Q: What is the target, and where is its site?

A: It is a phosphoribosyltransferase domain-containing protein from Bacteroidota. The site spans a helix and neighbouring strands and loops. All structures and outcomes here are computed predictions, untested by experiment.

Q: The target sequence is MSTRTQLKNHHEIRVIFQRMALEIAESFAEYEDLYFVAINERGMSIALELNHELDRILPDCNISLGNVRASEDYKWEGILPNMVAISTPVIIVDDVIHSGGTAMQVLVDLYEHGFEIIRTAFLAQREHRDYPIQANFVGVSIATTLQEHVFFNNEDPGDLQLYLI

The starting minibinder, our first reference, is DEEERAAEKFVRRIARAMQAQAEAEERGDPDVAEQYRIQGLLMLTYALKRPEYRPALIEFYKDNKDLFGTKDNRPHRKLIEKAIEED

This is the structural model for those sequences.
Amino acid sequence: MSTRTQLKNHHEIRVIFQRMALEIAESFAEYEDLYFVAINERGMSIALELNHELDRILPDCNISLGNVRASEDYKWEGILPNMVAISTPVIIVDDVIHSGGTAMQVLVDLYEHGFEIIRTAFLAQREHRDYPIQANFVGVSIATTLQEHVFFNNEDPGDLQLYLI
Amino acid sequence: DEEERAAEKFVRRIARAMQAQAEAEERGDPDVAEQYRIQGLLMLTYALKRPEYRPALIEFYKDNKDLFGTKDNRPHRKLIEKAIEED
């Protein structure tokens, strides 16, 4: 509590979601289908916020949604890769990229399944960090020390927060 | 307006997931049906946290009581009925 620094408030985060959704739409405007694969519960929250914005921007696009629970038993839920045509662009979503290891494992699984277009989306990344995977759609890049961590709080959907500990 | 249309589309995605679940059950594919059930429940849970979705969700529930009345969709029904009571 006493060591938190607020980075983005609710309104600023809503604007970030709108911008990220526009970037995704620009990249995939000609596609009739998109497949979002969200990492854990926080990644699912981000994916659903992006889907909400995309429903306005790409009203004719069919969006499929899957989830990987990487912090427990590495279990896939929702729409699975074998339920989606491999020509469909896949967007892996997480809230904050720390090491990138989980997103890399998900990317490898999707690649081995045969998906041709795989991209990543993160609400936040740390500036000047080398990650094992490319961050294609980034909400914010934050300069941190090695000991500082970026956290996304979505417990109250009317009071989203991004803060530094 | 655009926000109302987006809410209606999101609710239609919930409806499609629940309909796809029912179709998979009818053709004897319970693994696929379970995945559509989970997608529908996740989307419904998210939408119920946002007040701008409430009119579309209430209308969807009223128009689709058959989908919500099945044994497998009891969690969906309890969530939306609880939300309606709290309004």

Binder Gln35 touches target Gly78, Leu80 and Met83, hydrogen bonding to the Gly78 backbone. Is Gln35Ala predicted to improve binding?

A: Yes, and this mutant becomes the reference. Alanine gives up the hydrogen bond and rests against target Ile79 and Met83. A small, nonpolar side chain probably suits this greasy patch.

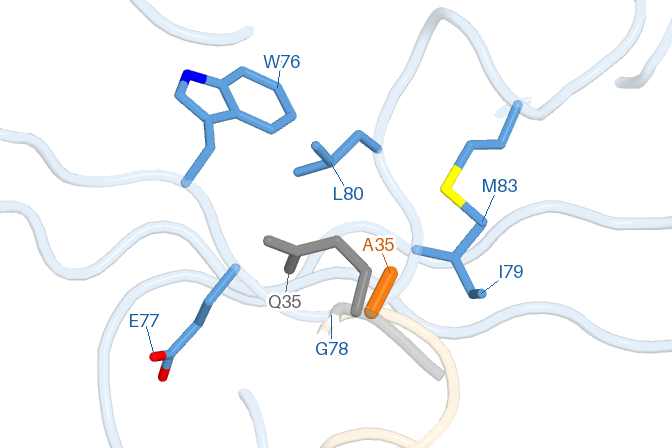
Gln35Ala beside target Gly78, Ile79, Leu80 and Met83, with the old side chain gray, the new one orange and target residues blue. These views use one predicted model apiece and draw its polar contacts as dashes; the text counts only contacts that most of the models share.

Q: Binder Glu3 has no stable target contact in this reference. Should Glu3Arg be considered a predicted gain-of-binding variant?

A: No, it loses binding, so Glu3 stays. Arginine finds no lasting partner either, and binder Lys9 loses its hydrogen bond to the target's Leu58 backbone. The local contacts leave the decline unexplained.

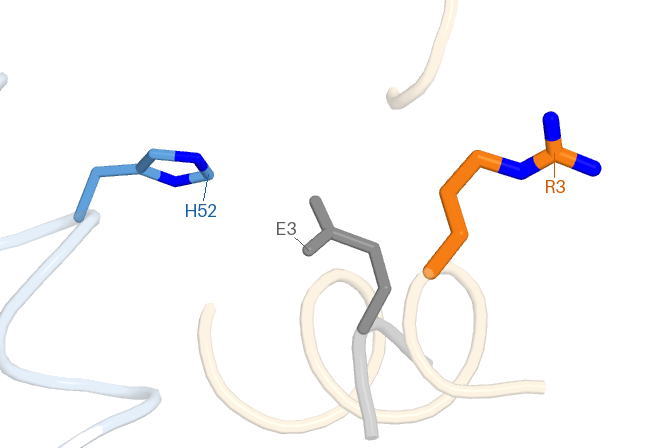
Glu3Arg near target His52.

Q: Binder Leu42 lies against target Met44. Is Leu42Asp expected to compromise recognition?

A: No, predicted recognition improves greatly, and Asp42 joins Ala35 in the reference. Aspartate only grazes target Met44 and Leu48, while binder Arg13 gains packing against target Asp55. These modest changes hardly explain so large a gain.

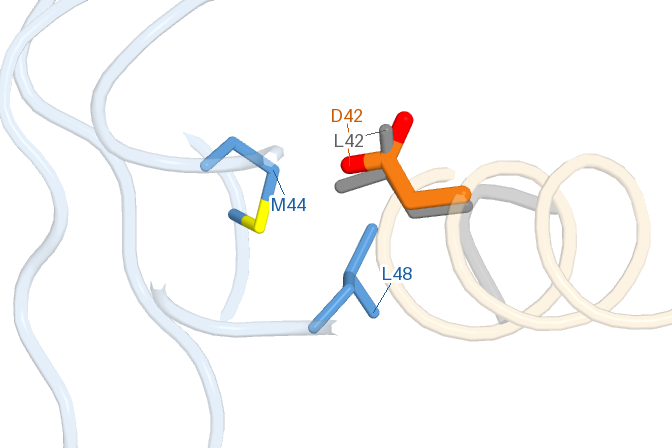
Leu42Asp with target Met44 and Leu48.

Q: Binder Arg13 forms a salt bridge with target Asp55, hydrogen bonds to Asn51 and the Ile63 backbone, and leans on Asp55 and Ile63. Does Arg13Lys improve modelled binding?

A: No, it makes it much worse, and Arg13 stays. Lysine keeps target Asn51 and Asp55 but loses Ile63, while binder Glu2 and Ala6 let go of target Arg56. Arginine's branched tip probably bridges more partners than a single amine can.

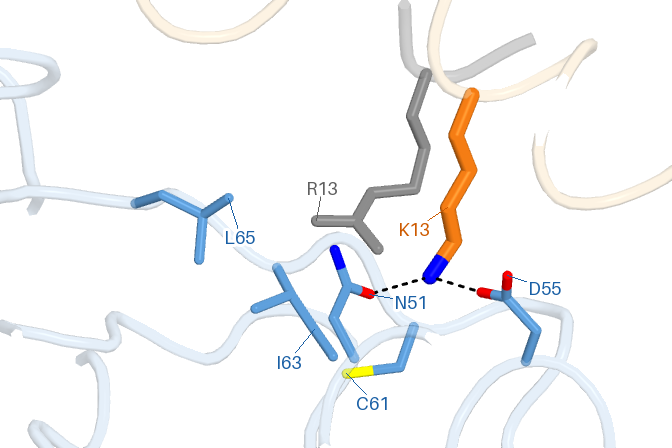
Arg13Lys among target Asn51, Asp55, Ile63 and Leu65.

Q: Binder Ala56 makes no lasting target contact. Is Ala56Val a gain-of-binding variant in the predictions?

A: No, it is about neutral and is not kept. Valine also makes no stable contact, so its extra bulk probably has nothing to act on.

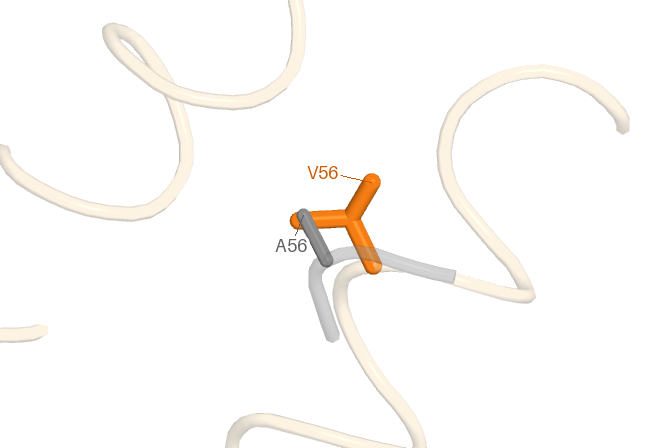
Ala56Val, with no target residue close enough to draw.

Q: Binder Tyr53 rests against target His52 and hydrogen bonds to it. Does Tyr53Asp compromise predicted recognition?

A: Yes, so Tyr53 stays. Aspartate keeps both kinds of contact, but the salt bridges from binder Glu2 to target Arg56 and binder Lys9 to target Asp55 disappear. The ring may help seat the binder along this helix.

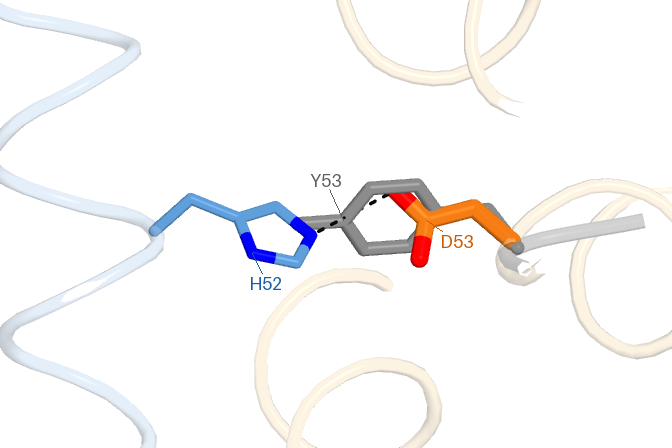
Tyr53Asp beside target His52.

Q: Binder Gln39 touches target Leu65 and Ile79 and hydrogen bonds to the Leu65 backbone. Is Gln39Pro computed to improve binding?

A: Yes, and Pro39 enters the reference. The binder shifts, with proline against target Gly66. Binder Glu3 replaces Glu2 in the salt bridge to target Arg56, binder Ala6 and Asp42 settle against target Asp55 and Met44 respectively, and binder Arg13 loses its hydrogen bond to target Asn51. Proline usually strains helices, but here the new fit may outweigh that.

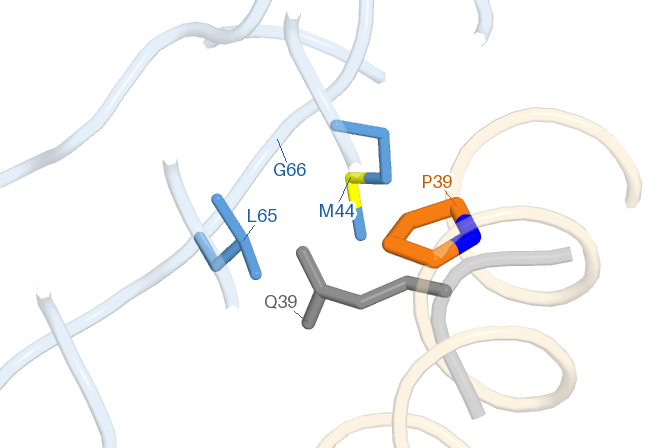
Gln39Pro near target Met44, Leu65 and Gly66, with the old binder laid onto the new pose.

Q: Binder Asp42 now contacts target Met44. Should Asp42Lys be considered a predicted gain of binding?

A: No, it loses heavily, and Asp42 stays. Lysine keeps Met44 and adds a salt bridge to target Glu41, but binder Arg13 and Lys49 lose hydrogen bonds to the backbones of target Ile63 and Glu155. The new ion pair may come at the expense of the wider fit.

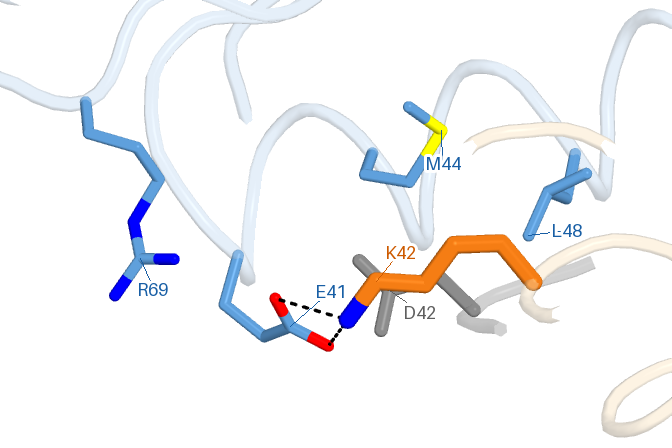
Asp42Lys with target Glu41, Met44, Leu48 and Arg69.

Q: Back at binder Tyr53, the partner of target His52, is Tyr53Lys expected to compromise recognition?

A: Yes, and it is dropped. Lysine still touches and hydrogen bonds to His52, but binder Glu3 loses its salt bridge to target Arg56. With either charge faring worse, tyrosine's shape seems to matter beyond its hydrogen bond.

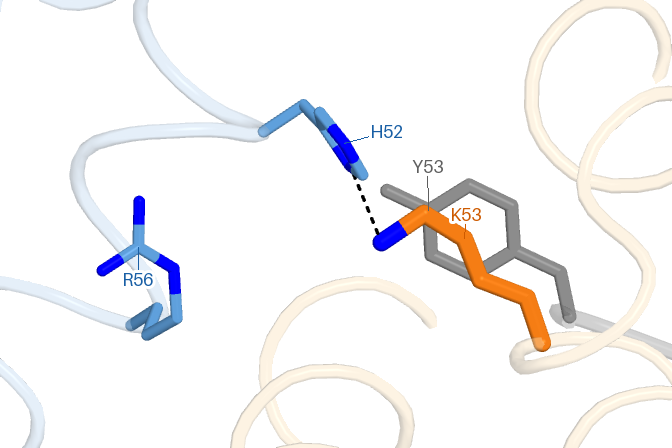
Tyr53Lys near target His52 and Arg56.

Q: Binder Tyr46 lies across target Leu48, Glu49 and His52, hydrogen bonding to Glu49. Does Tyr46Leu improve predicted binding?

A: No, it makes it far worse, and Tyr46 stays. The mutant has no reliably predicted placement, so its contacts cannot be read. Leucine lacks both the broad ring and the hydroxyl, and either loss could matter.

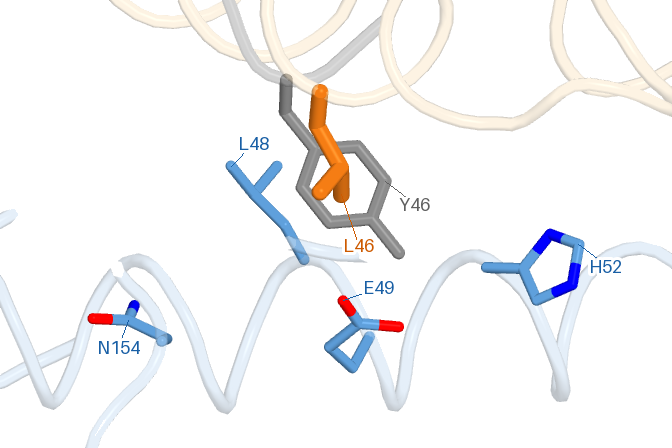
Tyr46Leu with target Leu48, Glu49, His52 and Asn154.

Q: In the shifted pose, binder Arg13 touches target Asn51 and Ile63, pairs with Asp55 and hydrogen bonds to the Ile63 backbone. Is Arg13Lys a predicted gain-of-binding variant here?

A: No, it loses binding, though less sharply than before, and Arg13 remains. Lysine keeps the backbone bond and touches target Leu65, but gives up the Asp55 salt bridge. In both poses it holds only part of arginine's network, which likely explains the losses.

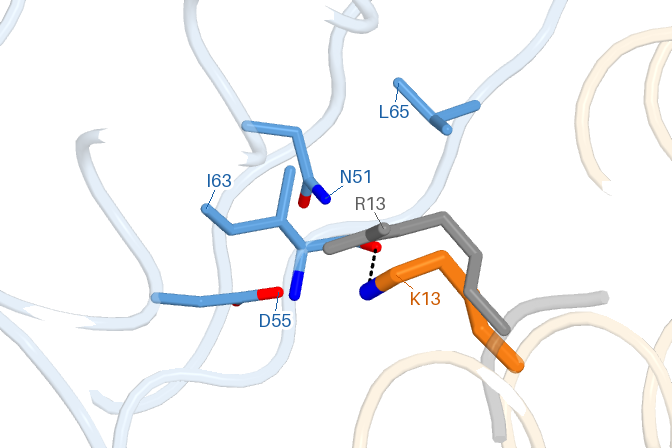
Arg13Lys with target Asn51, Asp55, Ile63 and Leu65.

Q: Binder Asp31 has no consistent target contact. Does Asp31Glu compromise modelled recognition?

A: No, recognition is essentially unaffected, and the reference stands. The longer side chain reaches target Lys75, and binder Glu34 and Ile38 meet target Tyr74, but binder Glu3 loses its salt bridge to target Arg56. These changes may cancel out.

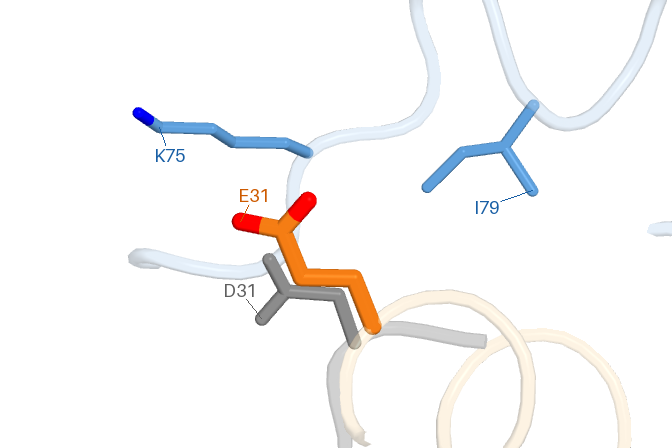
Asp31Glu near target Lys75 and Ile79.

Q: Binder Asp42 still sits against target Met44. Is Asp42Asn predicted to improve binding?

A: No, it makes binding much worse and is discarded. Asparagine keeps Met44, but binder Glu3, Arg13 and Met43 lose interactions with target Arg56, Ile63 and Leu48 respectively. The similar shape suggests that charge matters, although Asp42 shows no salt bridge.

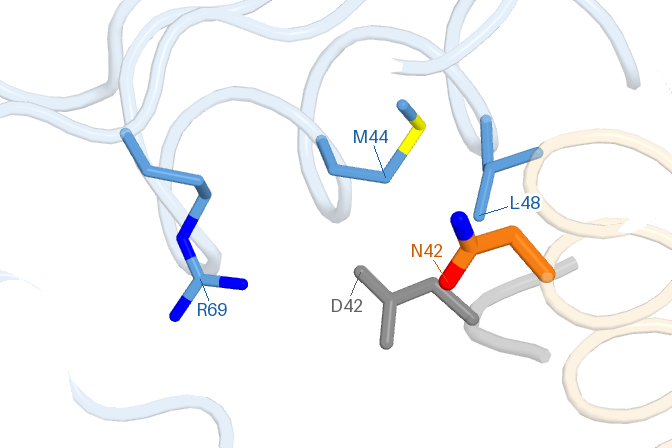
Asp42Asn with target Met44, Leu48 and Arg69.

Q: Should Tyr53Ser, shrinking the binder side chain that meets target His52, be considered a predicted gain-of-binding variant?

A: No, it loses a great deal, so Tyr53 remains. Serine has no stable target contact, the binder moves, and its Lys9, Phe10 and Arg13 lose packing. Serine is probably too short to hold His52, which aspartate and lysine still reach.

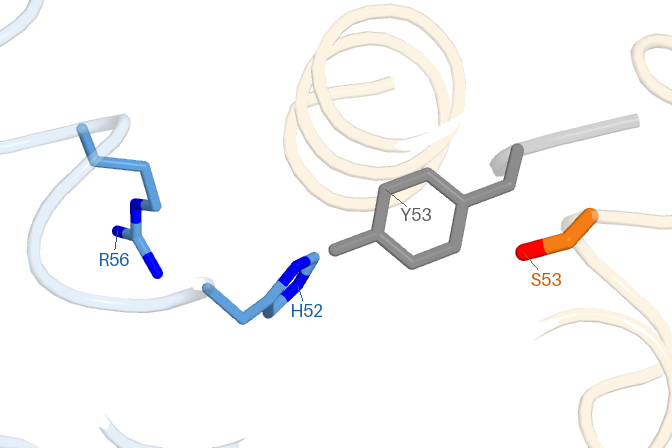
Tyr53Ser near target His52 and Arg56.

Q: Is Asp42Phe, again at the binder's contact with target Met44, expected to compromise recognition?

A: No, recognition is about the same, and Asp42 is retained. The ring lies against target Glu41 and Met44, perhaps making up for the lost aspartate. Negative charge is therefore not essential, yet leucine fares poorly, so neither charge nor greasiness alone explains this position.

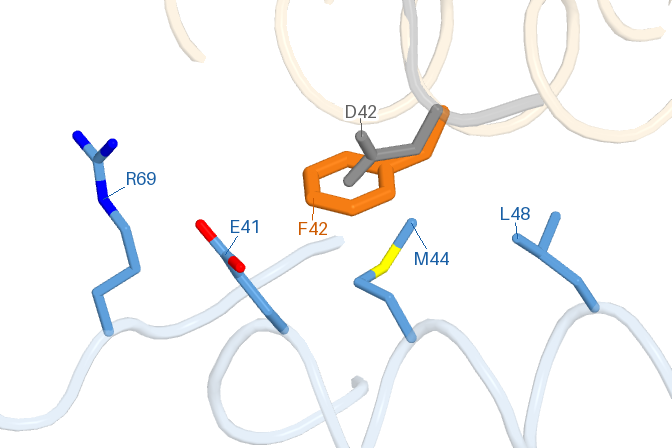
Asp42Phe with target Glu41, Met44, Leu48 and Arg69.

Q: Binder Tyr36 touches target Pro81 and Met83. Does Tyr36Phe improve computed binding?

A: No, it is roughly neutral and is not adopted. Phenylalanine meets target Gly78, Ile79 and Met83, with gains nearby and losses along the binder's first helix. The hydroxyl appears dispensable.

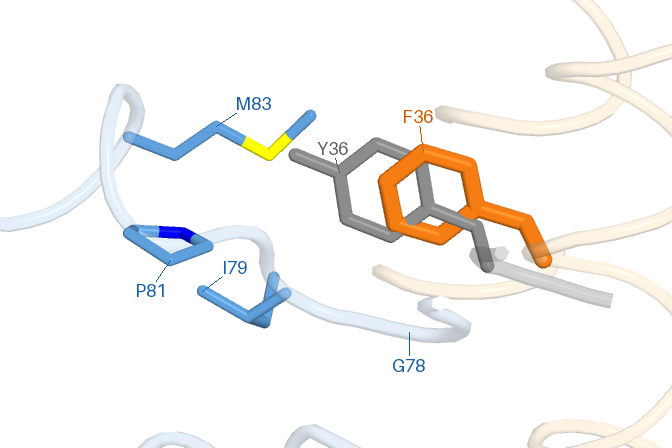
Tyr36Phe among target Gly78, Ile79, Pro81 and Met83.

Q: Binder Phe10 rests against target His52 and Asp55. Is Phe10Glu a gain-of-binding variant in the predictions?

A: No, it loses binding badly, and Phe10 stays. No dependable binding arrangement emerges. Removing the ring and placing a negative charge near target Asp55 could both contribute.

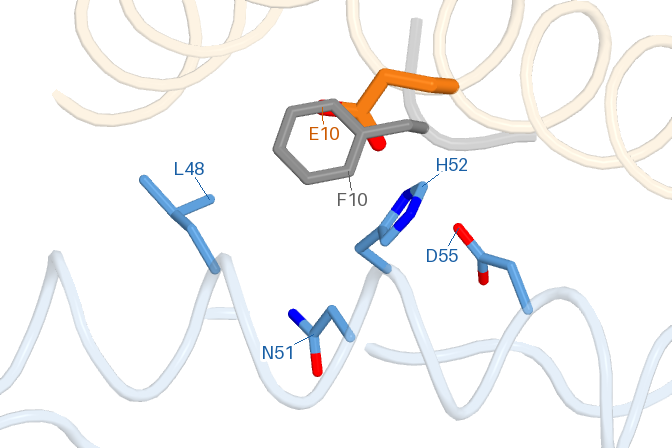
Phe10Glu with target Leu48, Asn51, His52 and Asp55.

Q: Which design is best overall?

A: The one carrying Gln35Ala, Leu42Asp and Gln39Pro. It is predicted to bind far better than the start, with a confidently modelled interface. Its sequence is DEEERAAEKFVRRIARAMQAQAEAEERGDPDVAEAYRIPGLDMLTYALKRPEYRPALIEFYKDNKDLFGTKDNRPHRKLIEKAIEED

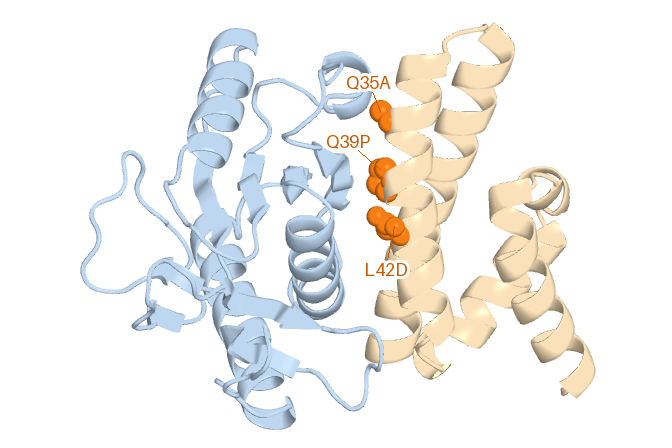
The final complex, with the target pale blue, the binder pale orange and side chains that differ from the start as orange spheres.

Q: What does this target want from a binder?

A: The predictions favor aromatic side chains along the target helix from Leu48 to Asp55: binder Phe10, Tyr46 and Tyr53. They also favor arginine at binder position 13, linking target Asp55 to the Ile63 backbone. Binder Glu3, Lys9 and Arg50 add salt bridges to target Arg56, Asp55 and Glu49, though the last two pairings are not tested directly.

In the binder's second helix, the predictions favor alanine at 35, proline at 39 and aspartate at 42, where phenylalanine does about as well. Binder positions 31, 36 and 56 tolerate the conservative swaps tried. The changes to avoid are arginine at 3, glutamate at 10, lysine at 13, leucine, lysine or asparagine at 42, leucine at 46, and small or charged replacements at 53.